The target is the bacterial ATP-dependent Clp protease adapter protein ClpS.

Target sequence: MSTEVLEKRSTSTVRKPAPRYRVLLHNDDFNTMEYVVQTLMKAVAGMTQPQAVNIMMEAHTNGVALVITCALEPAEFYCETLKNHGLSSTIEPDE

Starting nanobody, numbered sequentially along the chain: DVQLVESGGGLVQPGGSLRLSCAASESISSIPLMAWYRQGPGEQRELVAVIIDEETTGYADSVKGRFTISRDNAKNMVYLLMSNLRPEDTAVYYCNRNPRGPWGQGTQVTVSS

Here is the predicted structure of the unmutated complex.
């Protein structure tokens, strides 16, 4: 039986959640692809190897890839962590 | 260090298939990531596919669903199976693990309409 309906508590009059930011990884012409993958997995909690590979591929092929979307303070932390490991990263508002 | 020799290229019609091979001069079992790149006429070399160990792969959007990368560590081989080829896939294909080189001779794939 798969007729169970999970009701979501999505109805709300609350205006907006806190602004979100996108953490971006830019193309890397210097570091090895293995290093980029491993660094993403270490920097972002819960990131799997397949996710990190896809992010690395997008950055390489499209020039930039989305790493994660989160609140400003965590986004700044991720961006600085990536930069401290020699990767090219920026943040921008998620709009 | 590791010498990589690409082979298996050729002339095919659109919609055709080719399997590229990359033979390594020494064991690749300790090399976590292997990749295929390509360089079209007048273009920069671009990453096409990657494989970590024998299970995790990644592909450029332009080839996703048409190309399959695999590796055989026992034979020191990396493969790229290319299906449903298009004229824009025309390029010299290289295998490598280091985006800065060194690069082998590559193998030419020409898809002519």
């Amino acid at each position: 039986m798969s007729t169970e309906v999970l009701e979501k508590r999505s109805t709300s009059t609350v205006r907006k959640p806190a602004p979100r930011y996108r953490v971006l990884l830019h193309n890397d012409d210097f570091n090895t692809m293995e290093y980029v993958v491993q660094t993403l997995m270490k920097a972002v909690a819960g990131m799997t190897q397949p996710q990190a590979v896809n992010i690395m591929m997008e950055a390489h092929t499209n020039g930039v890839a989305l790493v994660i979307t989160c609140a400003l303070e965590p986004a700044e932390f991720y961006c600085e962590t990536l930069k401290n490991h020699g990767l090219s990263s920026t943040i921008e508002p998620d709009e | 260090d590791v010498q990589l020799v690409e082979s298996g290229g050729g002339l095919v019609q659109p919609g055709g298939s080719l399997r590229l091979s990359c033979a390594a001069s020494e064991s690749i079992s300790s090399i976590p990531l292997m990749a295929w790149y390509r360089q079209g006429p007048g273009e920069q070399r671009e990453l096409v596919a990657v494989i970590i160990d024998e299970e995790t792969t990644g592909y450029a959007d332009s080839v996703k669903g048409r190309f399959t990368i695999s590796r055989d560590n026992a034979k020191n081989m990396v493969y790229l199976l290319m299906s449903n080829l298009r004229p824009e896939d025309t390029a010299v294909y290289y295998c490598n693990r280091n985006p800065r080189g060194p690069w082998g001779q590559g193998t030419q794939v020409t898809v002519s309409s």

All structures and binding changes described here are computed predictions, not experimental observations.

## Y59->F

The mutation Y59->F, in the binder's CDR2, leaves predicted binding about the same. Tyrosine and phenylalanine both only graze target M57, so the hydroxyl that distinguishes them seems to matter little. Elsewhere, binder R100 gains contact with target D29 while binder I52 loses target V37. The starting design remains the template, the best design so far, on which the next variant is built.

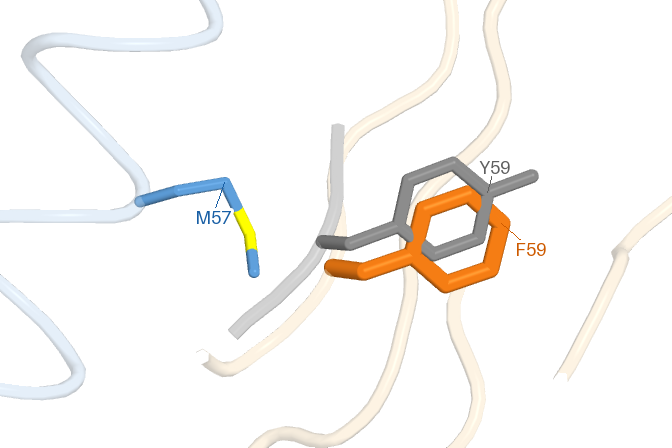
Y59->F beside target M57, with the old side chain gray, the new one orange and the target blue. Each close-up shows one of several predicted models, with close polar atoms joined by dashes; the description keeps to bonds found in a majority of the models.

## P32->Y

P32->Y, in CDR1, gives a better predicted binder. Proline contacts only target E34, whereas tyrosine lies against E34, V37, Q38 and Q49 and forms a hydrogen bond with Q49. Its broad ring and polar tip probably suit this partly polar helical surface well enough to outweigh the contacts lost between binder L33 and target E34, and binder I52 and target V37. This variant becomes the template.

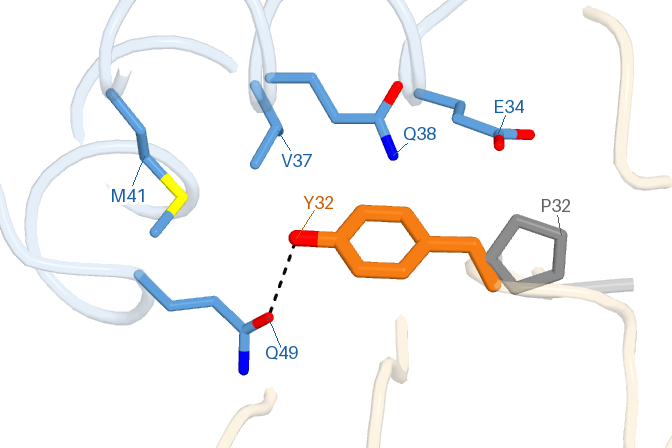
P32->Y with target E34, V37, Q38, M41 and Q49.

## G58->A

The calculation favors G58->A in CDR2. Glycine, with no side chain, only skims target V53 and M57, while alanine rests against M57. The added methyl group plausibly fills a small gap beside the hydrophobic methionine, and it may also steady the backbone. A58 is carried forward.

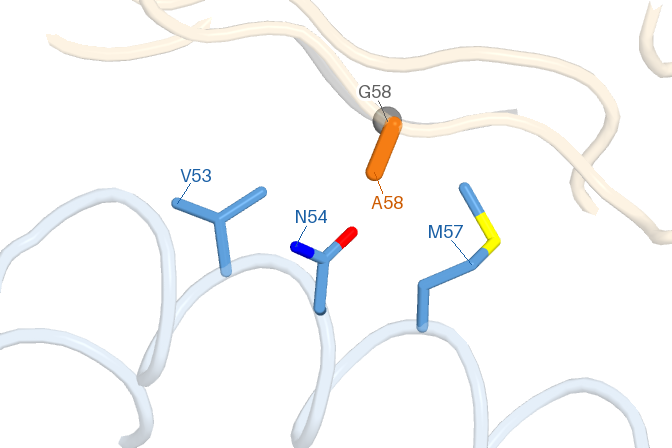
G58->A with target V53, N54 and M57.

## E54->D

With E54->D in CDR2, the variant comes out behind in the prediction. The mutation keeps the negative charge and shortens the side chain, and neither residue holds a lasting contact with the target. Binder Y37 loses target M33, while binder I52 and T56 pick up target V37 and P50, respectively. These mixed shifts do not clearly explain the result, and the template keeps E54.

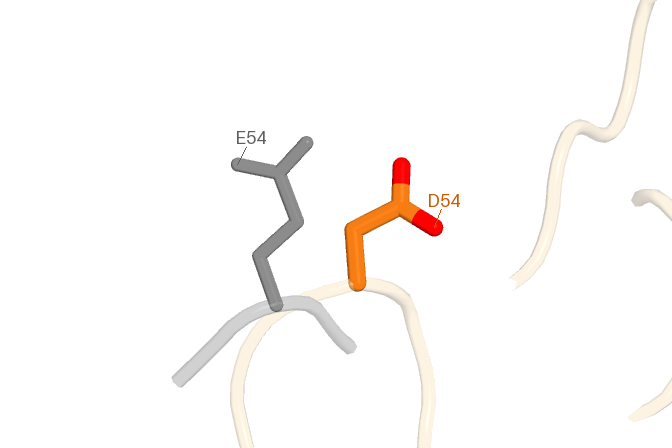
E54->D, with no target residue near enough to draw.

## N98->K

N98->K, in CDR3, is predicted to destabilize the complex. Asparagine brushes target T32, but lysine finds no stable partner, although neighboring binder P99 now leans on T32. The longer side chain or its positive charge may be unwelcome here, though such sparse contacts cannot settle the cause. The mutation is dropped.

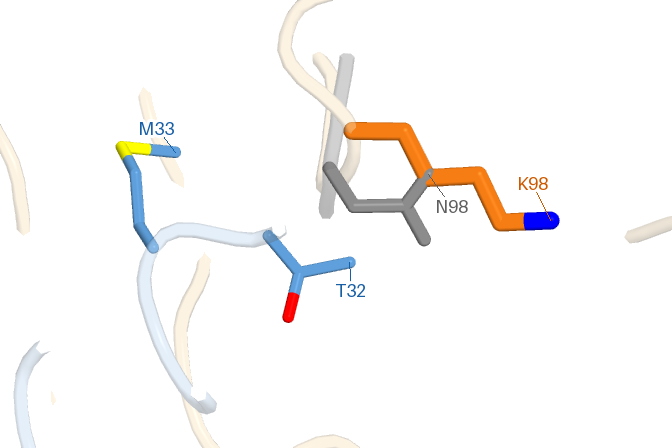
N98->K near target T32 and M33.

## T57->E

The CDR2 variant T57->E is a poorer predicted binder. Threonine lightly touches target V53 and N54, and glutamate gives up even that. Binder T56 trades target V53 for P50, and binder Y32 no longer lies against target Q49, suggesting that the cost comes from disturbing other parts of the interface. The template retains T57.

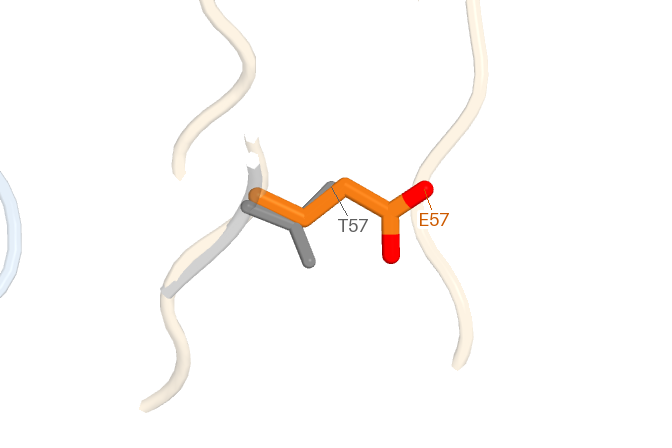
T57->E, with no target residue close enough to show.

## A58->I

A58->I is strongly disfavored by the calculation. Alanine sits against target M57, but with isoleucine the binder cannot be placed reliably on the target, so there are no new contacts to interpret. A reasonable inference is that a space suited to a methyl group cannot take a bulky, branched side chain, even a hydrophobic one. A58 stays.

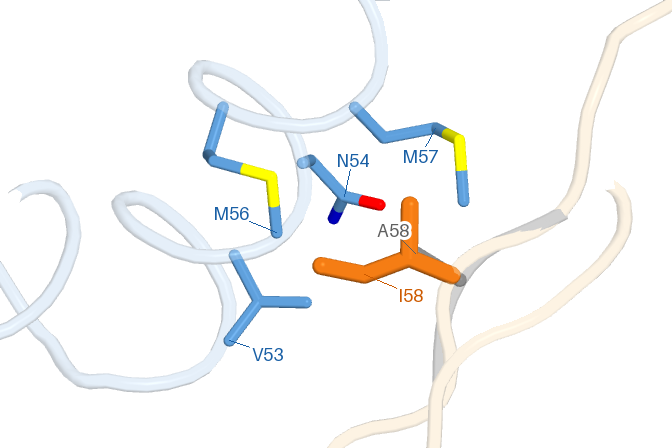
A58->I laid onto the template's pose, with target V53, N54, M56 and M57.

## T56->Y

T56->Y, in CDR2, comes out far behind in the prediction. Threonine hydrogen-bonds to target Q49 and nestles against Q49 and V53, whereas the tyrosine variant yields no trustworthy arrangement of the complex. The ring is probably too large for a position so close to the target helix. The template is unchanged.

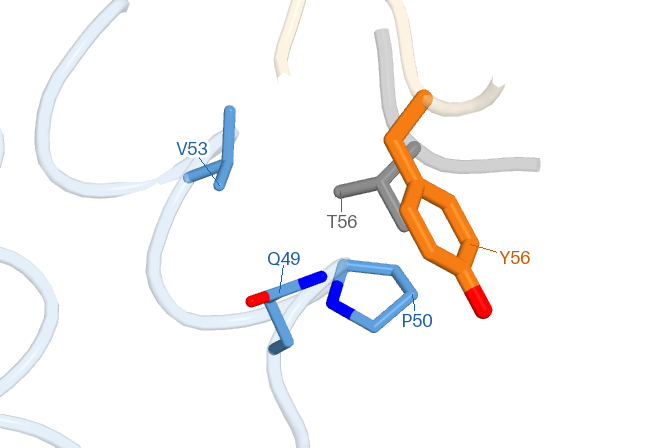
T56->Y with target Q49, P50 and V53.

## T56->W

At the same position, T56->W makes a much poorer predicted binder. Again the modelled binding geometry is too uncertain to say what replaces threonine's contacts with target Q49 and V53. Tryptophan and tyrosine together point toward a size limit here, and T56 is retained.

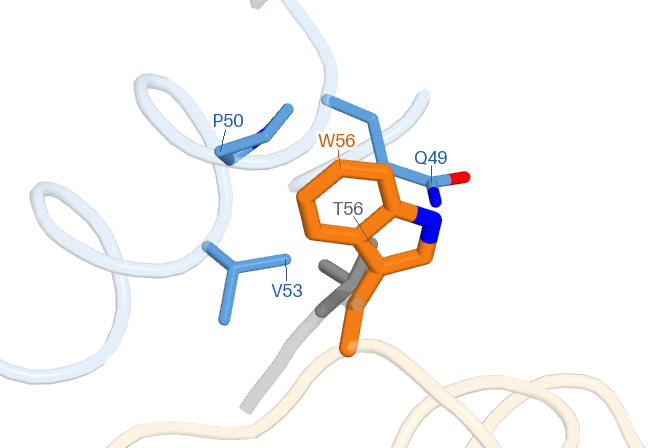
T56->W with target Q49, P50 and V53.

## Y32->T

The calculation disfavors Y32->T. Like the original proline, threonine reaches only target E34, giving up tyrosine's contacts with V37, Q38 and Q49, including the hydrogen bond. A hydroxyl alone appears insufficient without the ring that covers the surface and carries it out to Q49. Y32 remains in the template.

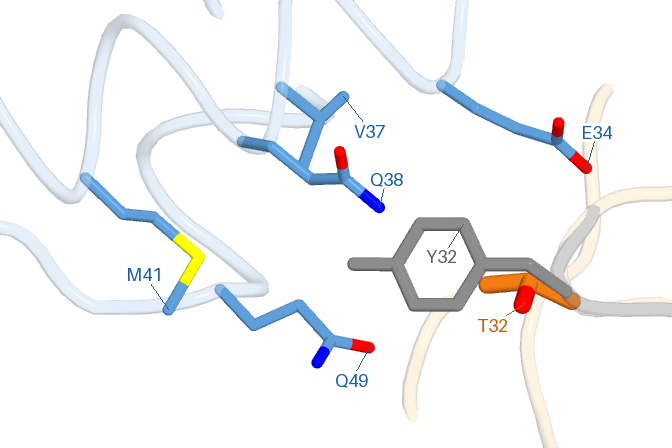
Y32->T with target E34, V37, Q38, M41 and Q49.

## N98->D

N98->D is predicted to stabilize the complex. Aspartate has nearly the shape of asparagine and makes the same glancing contact with target T32, but a hydrogen bond appears elsewhere, between binder D53 and target Q49. Given the lysine result, position 98 may prefer a short, negatively charged side chain, although no salt bridge accounts for this. The variant becomes the template.

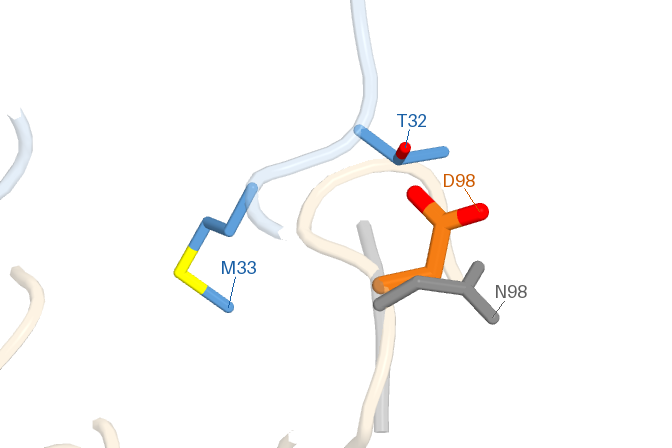
N98->D near target T32 and M33.

## Y32->E

The Y32->E variant comes out behind in the prediction. Glutamate touches target E34, makes a backbone hydrogen bond with it and also hydrogen-bonds to Q38, while binder L33 gains contact and a backbone hydrogen bond with E34. However, the new negative charge sits close to that of E34, tyrosine's contacts with V37 and Q49 disappear, and binder D53 loses its bond to Q49. Repulsion and lost coverage probably outweigh the added hydrogen bonds. The template keeps Y32.

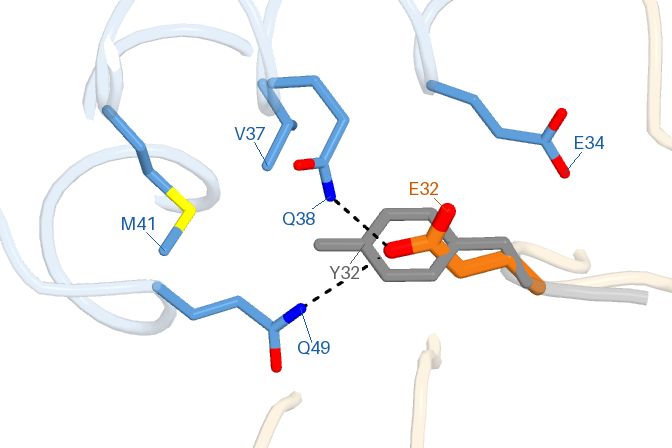
Y32->E with target E34, V37, Q38, M41 and Q49.

## P99->E

P99->E, in CDR3, is favored by the calculation. Proline makes only marginal contact with target M33, whereas glutamate reaches target H60 and forms a hydrogen bond. A carboxylate is a natural partner for histidine, and this pairing is the likely source of the gain, though removing proline may also let the loop adjust. E99 joins the template.

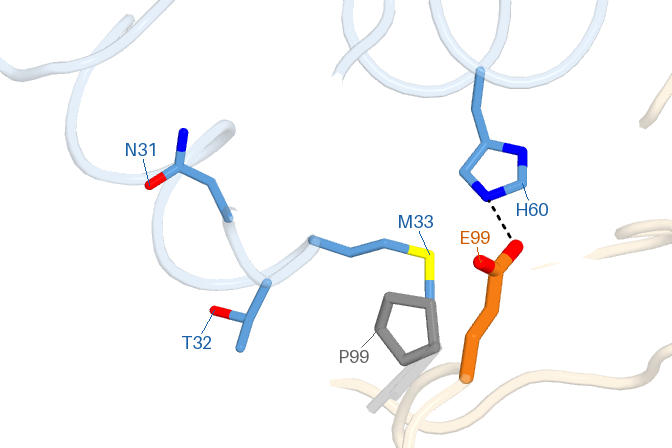
P99->E with target N31, T32, M33 and H60.

## R97->L

The prediction is essentially indifferent to R97->L in CDR3. Neither arginine nor leucine engages the target consistently, which may be why exchanging a charged side chain for a hydrophobic one has so little effect. The mutation is not carried forward.

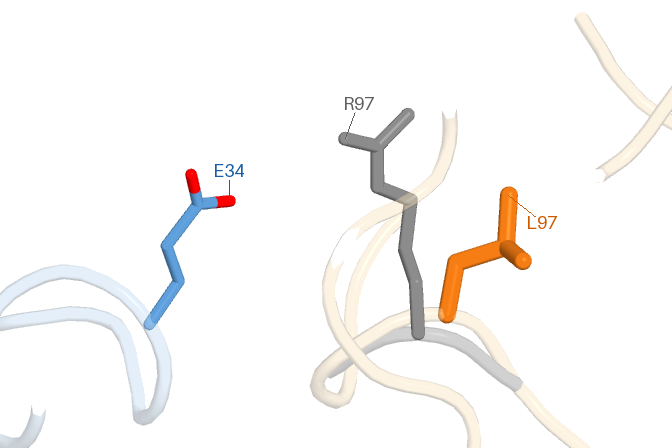
R97->L with target E34.

## A58->E

A58->E yields a poorer predicted binder. In the current template, alanine fits against target V53, N54 and M57. Glutamate keeps those contacts and adds a hydrogen bond to N54, but binder V50 loses its contact with target M56. The larger side chain may ease the surfaces apart, and partly burying a charge beside valine and methionine is likely to be costly. Alanine is kept.

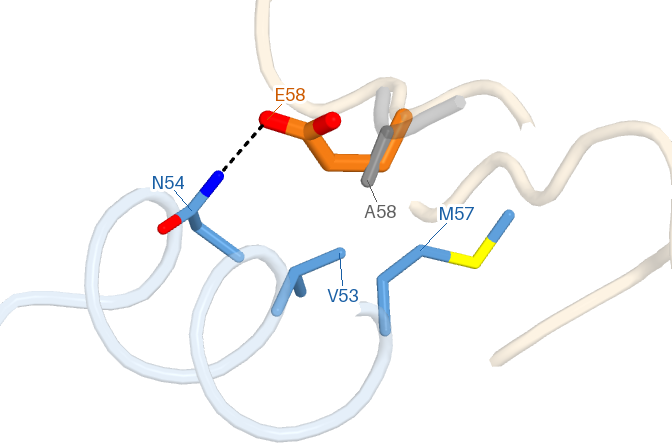
A58->E with target V53, N54 and M57.

## T57->R

T57->R comes out about level with the template in the prediction. Arginine, like threonine, only skirts target V53 and N54. Since this long side chain is tolerated, the earlier glutamate penalty may reflect charge more than size. T57 stays.

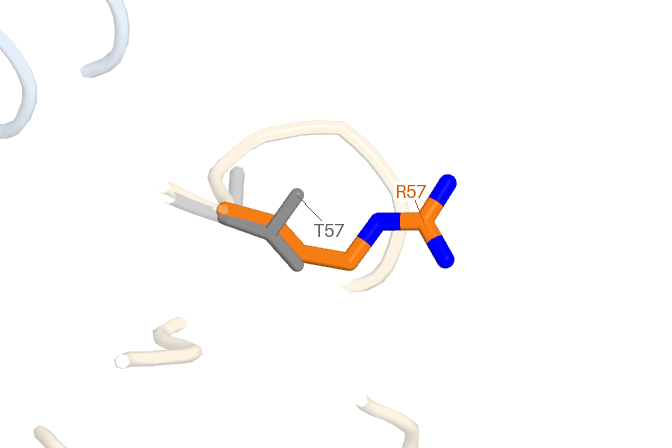
T57->R, with no target residue within drawing range.

## T56->N

T56->N is predicted to leave the stability of the complex about unchanged. Asparagine still touches target Q49 and exchanges V53 for P50, while the hydrogen bonds to Q49 from binder positions 56 and 53 are both lost. Those bonds therefore look dispensable or replaceable, which supports bulk as the problem with the aromatic variants. The template keeps T56.

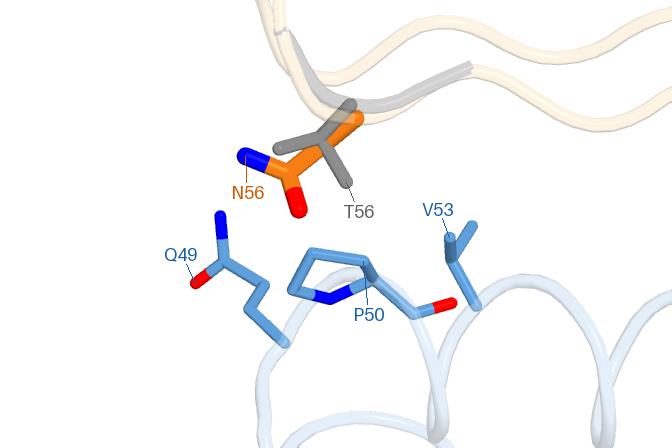
T56->N with target Q49, P50 and V53.

## The final design

The best design overall carries P32->Y, G58->A, N98->D and P99->E. It is a far better predicted binder than the starting nanobody, and its interface is modelled with confidence.

Final sequence: DVQLVESGGGLVQPGGSLRLSCAASESISSIYLMAWYRQGPGEQRELVAVIIDEETTAYADSVKGRFTISRDNAKNMVYLLMSNLRPEDTAVYYCNRDERGPWGQGTQVTVSS

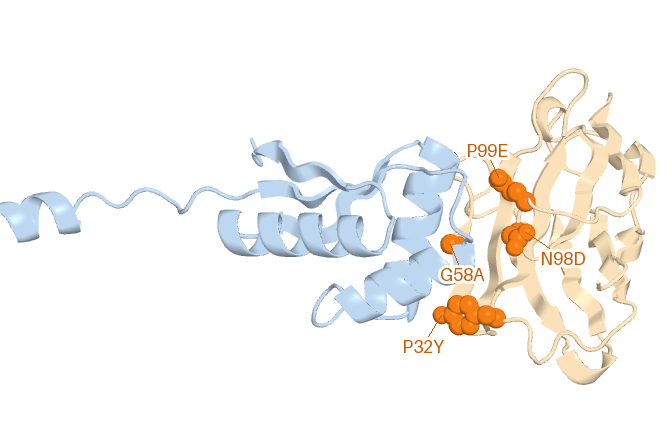
The whole final complex, with the target pale blue, the binder pale orange and the side chains that differ from the start as orange spheres.

## What ClpS wants from a binder

The modelled interface has a hydrophobic center, where binder L33, L47, V50 and I52 together cover target M33, V53, M56 and M57. These binder positions are never mutated, so their importance is inferred from contacts alone. The same holds for binder R100, which hydrogen-bonds to the backbone of target F30.

Around that center, the predictions favor tyrosine at binder position 32, spanning target E34, V37 and Q38 and hydrogen-bonding to Q49. They favor alanine at position 58, against target M57, and a compact polar residue such as threonine or asparagine at 56. In CDR3 they favor aspartate at 98, which rests on target M33 in the final complex, and glutamate at 99, paired with target H60.

The predictions argue against large aromatic rings at binder position 56, bulky or acidic residues at 58, and short or acidic ones at 32. Lysine at 98, glutamate at 57 and aspartate at 54 are also disfavored, for less clear reasons. An extra hydrogen bond is expected to help only when the side chain's size and charge also suit its surroundings.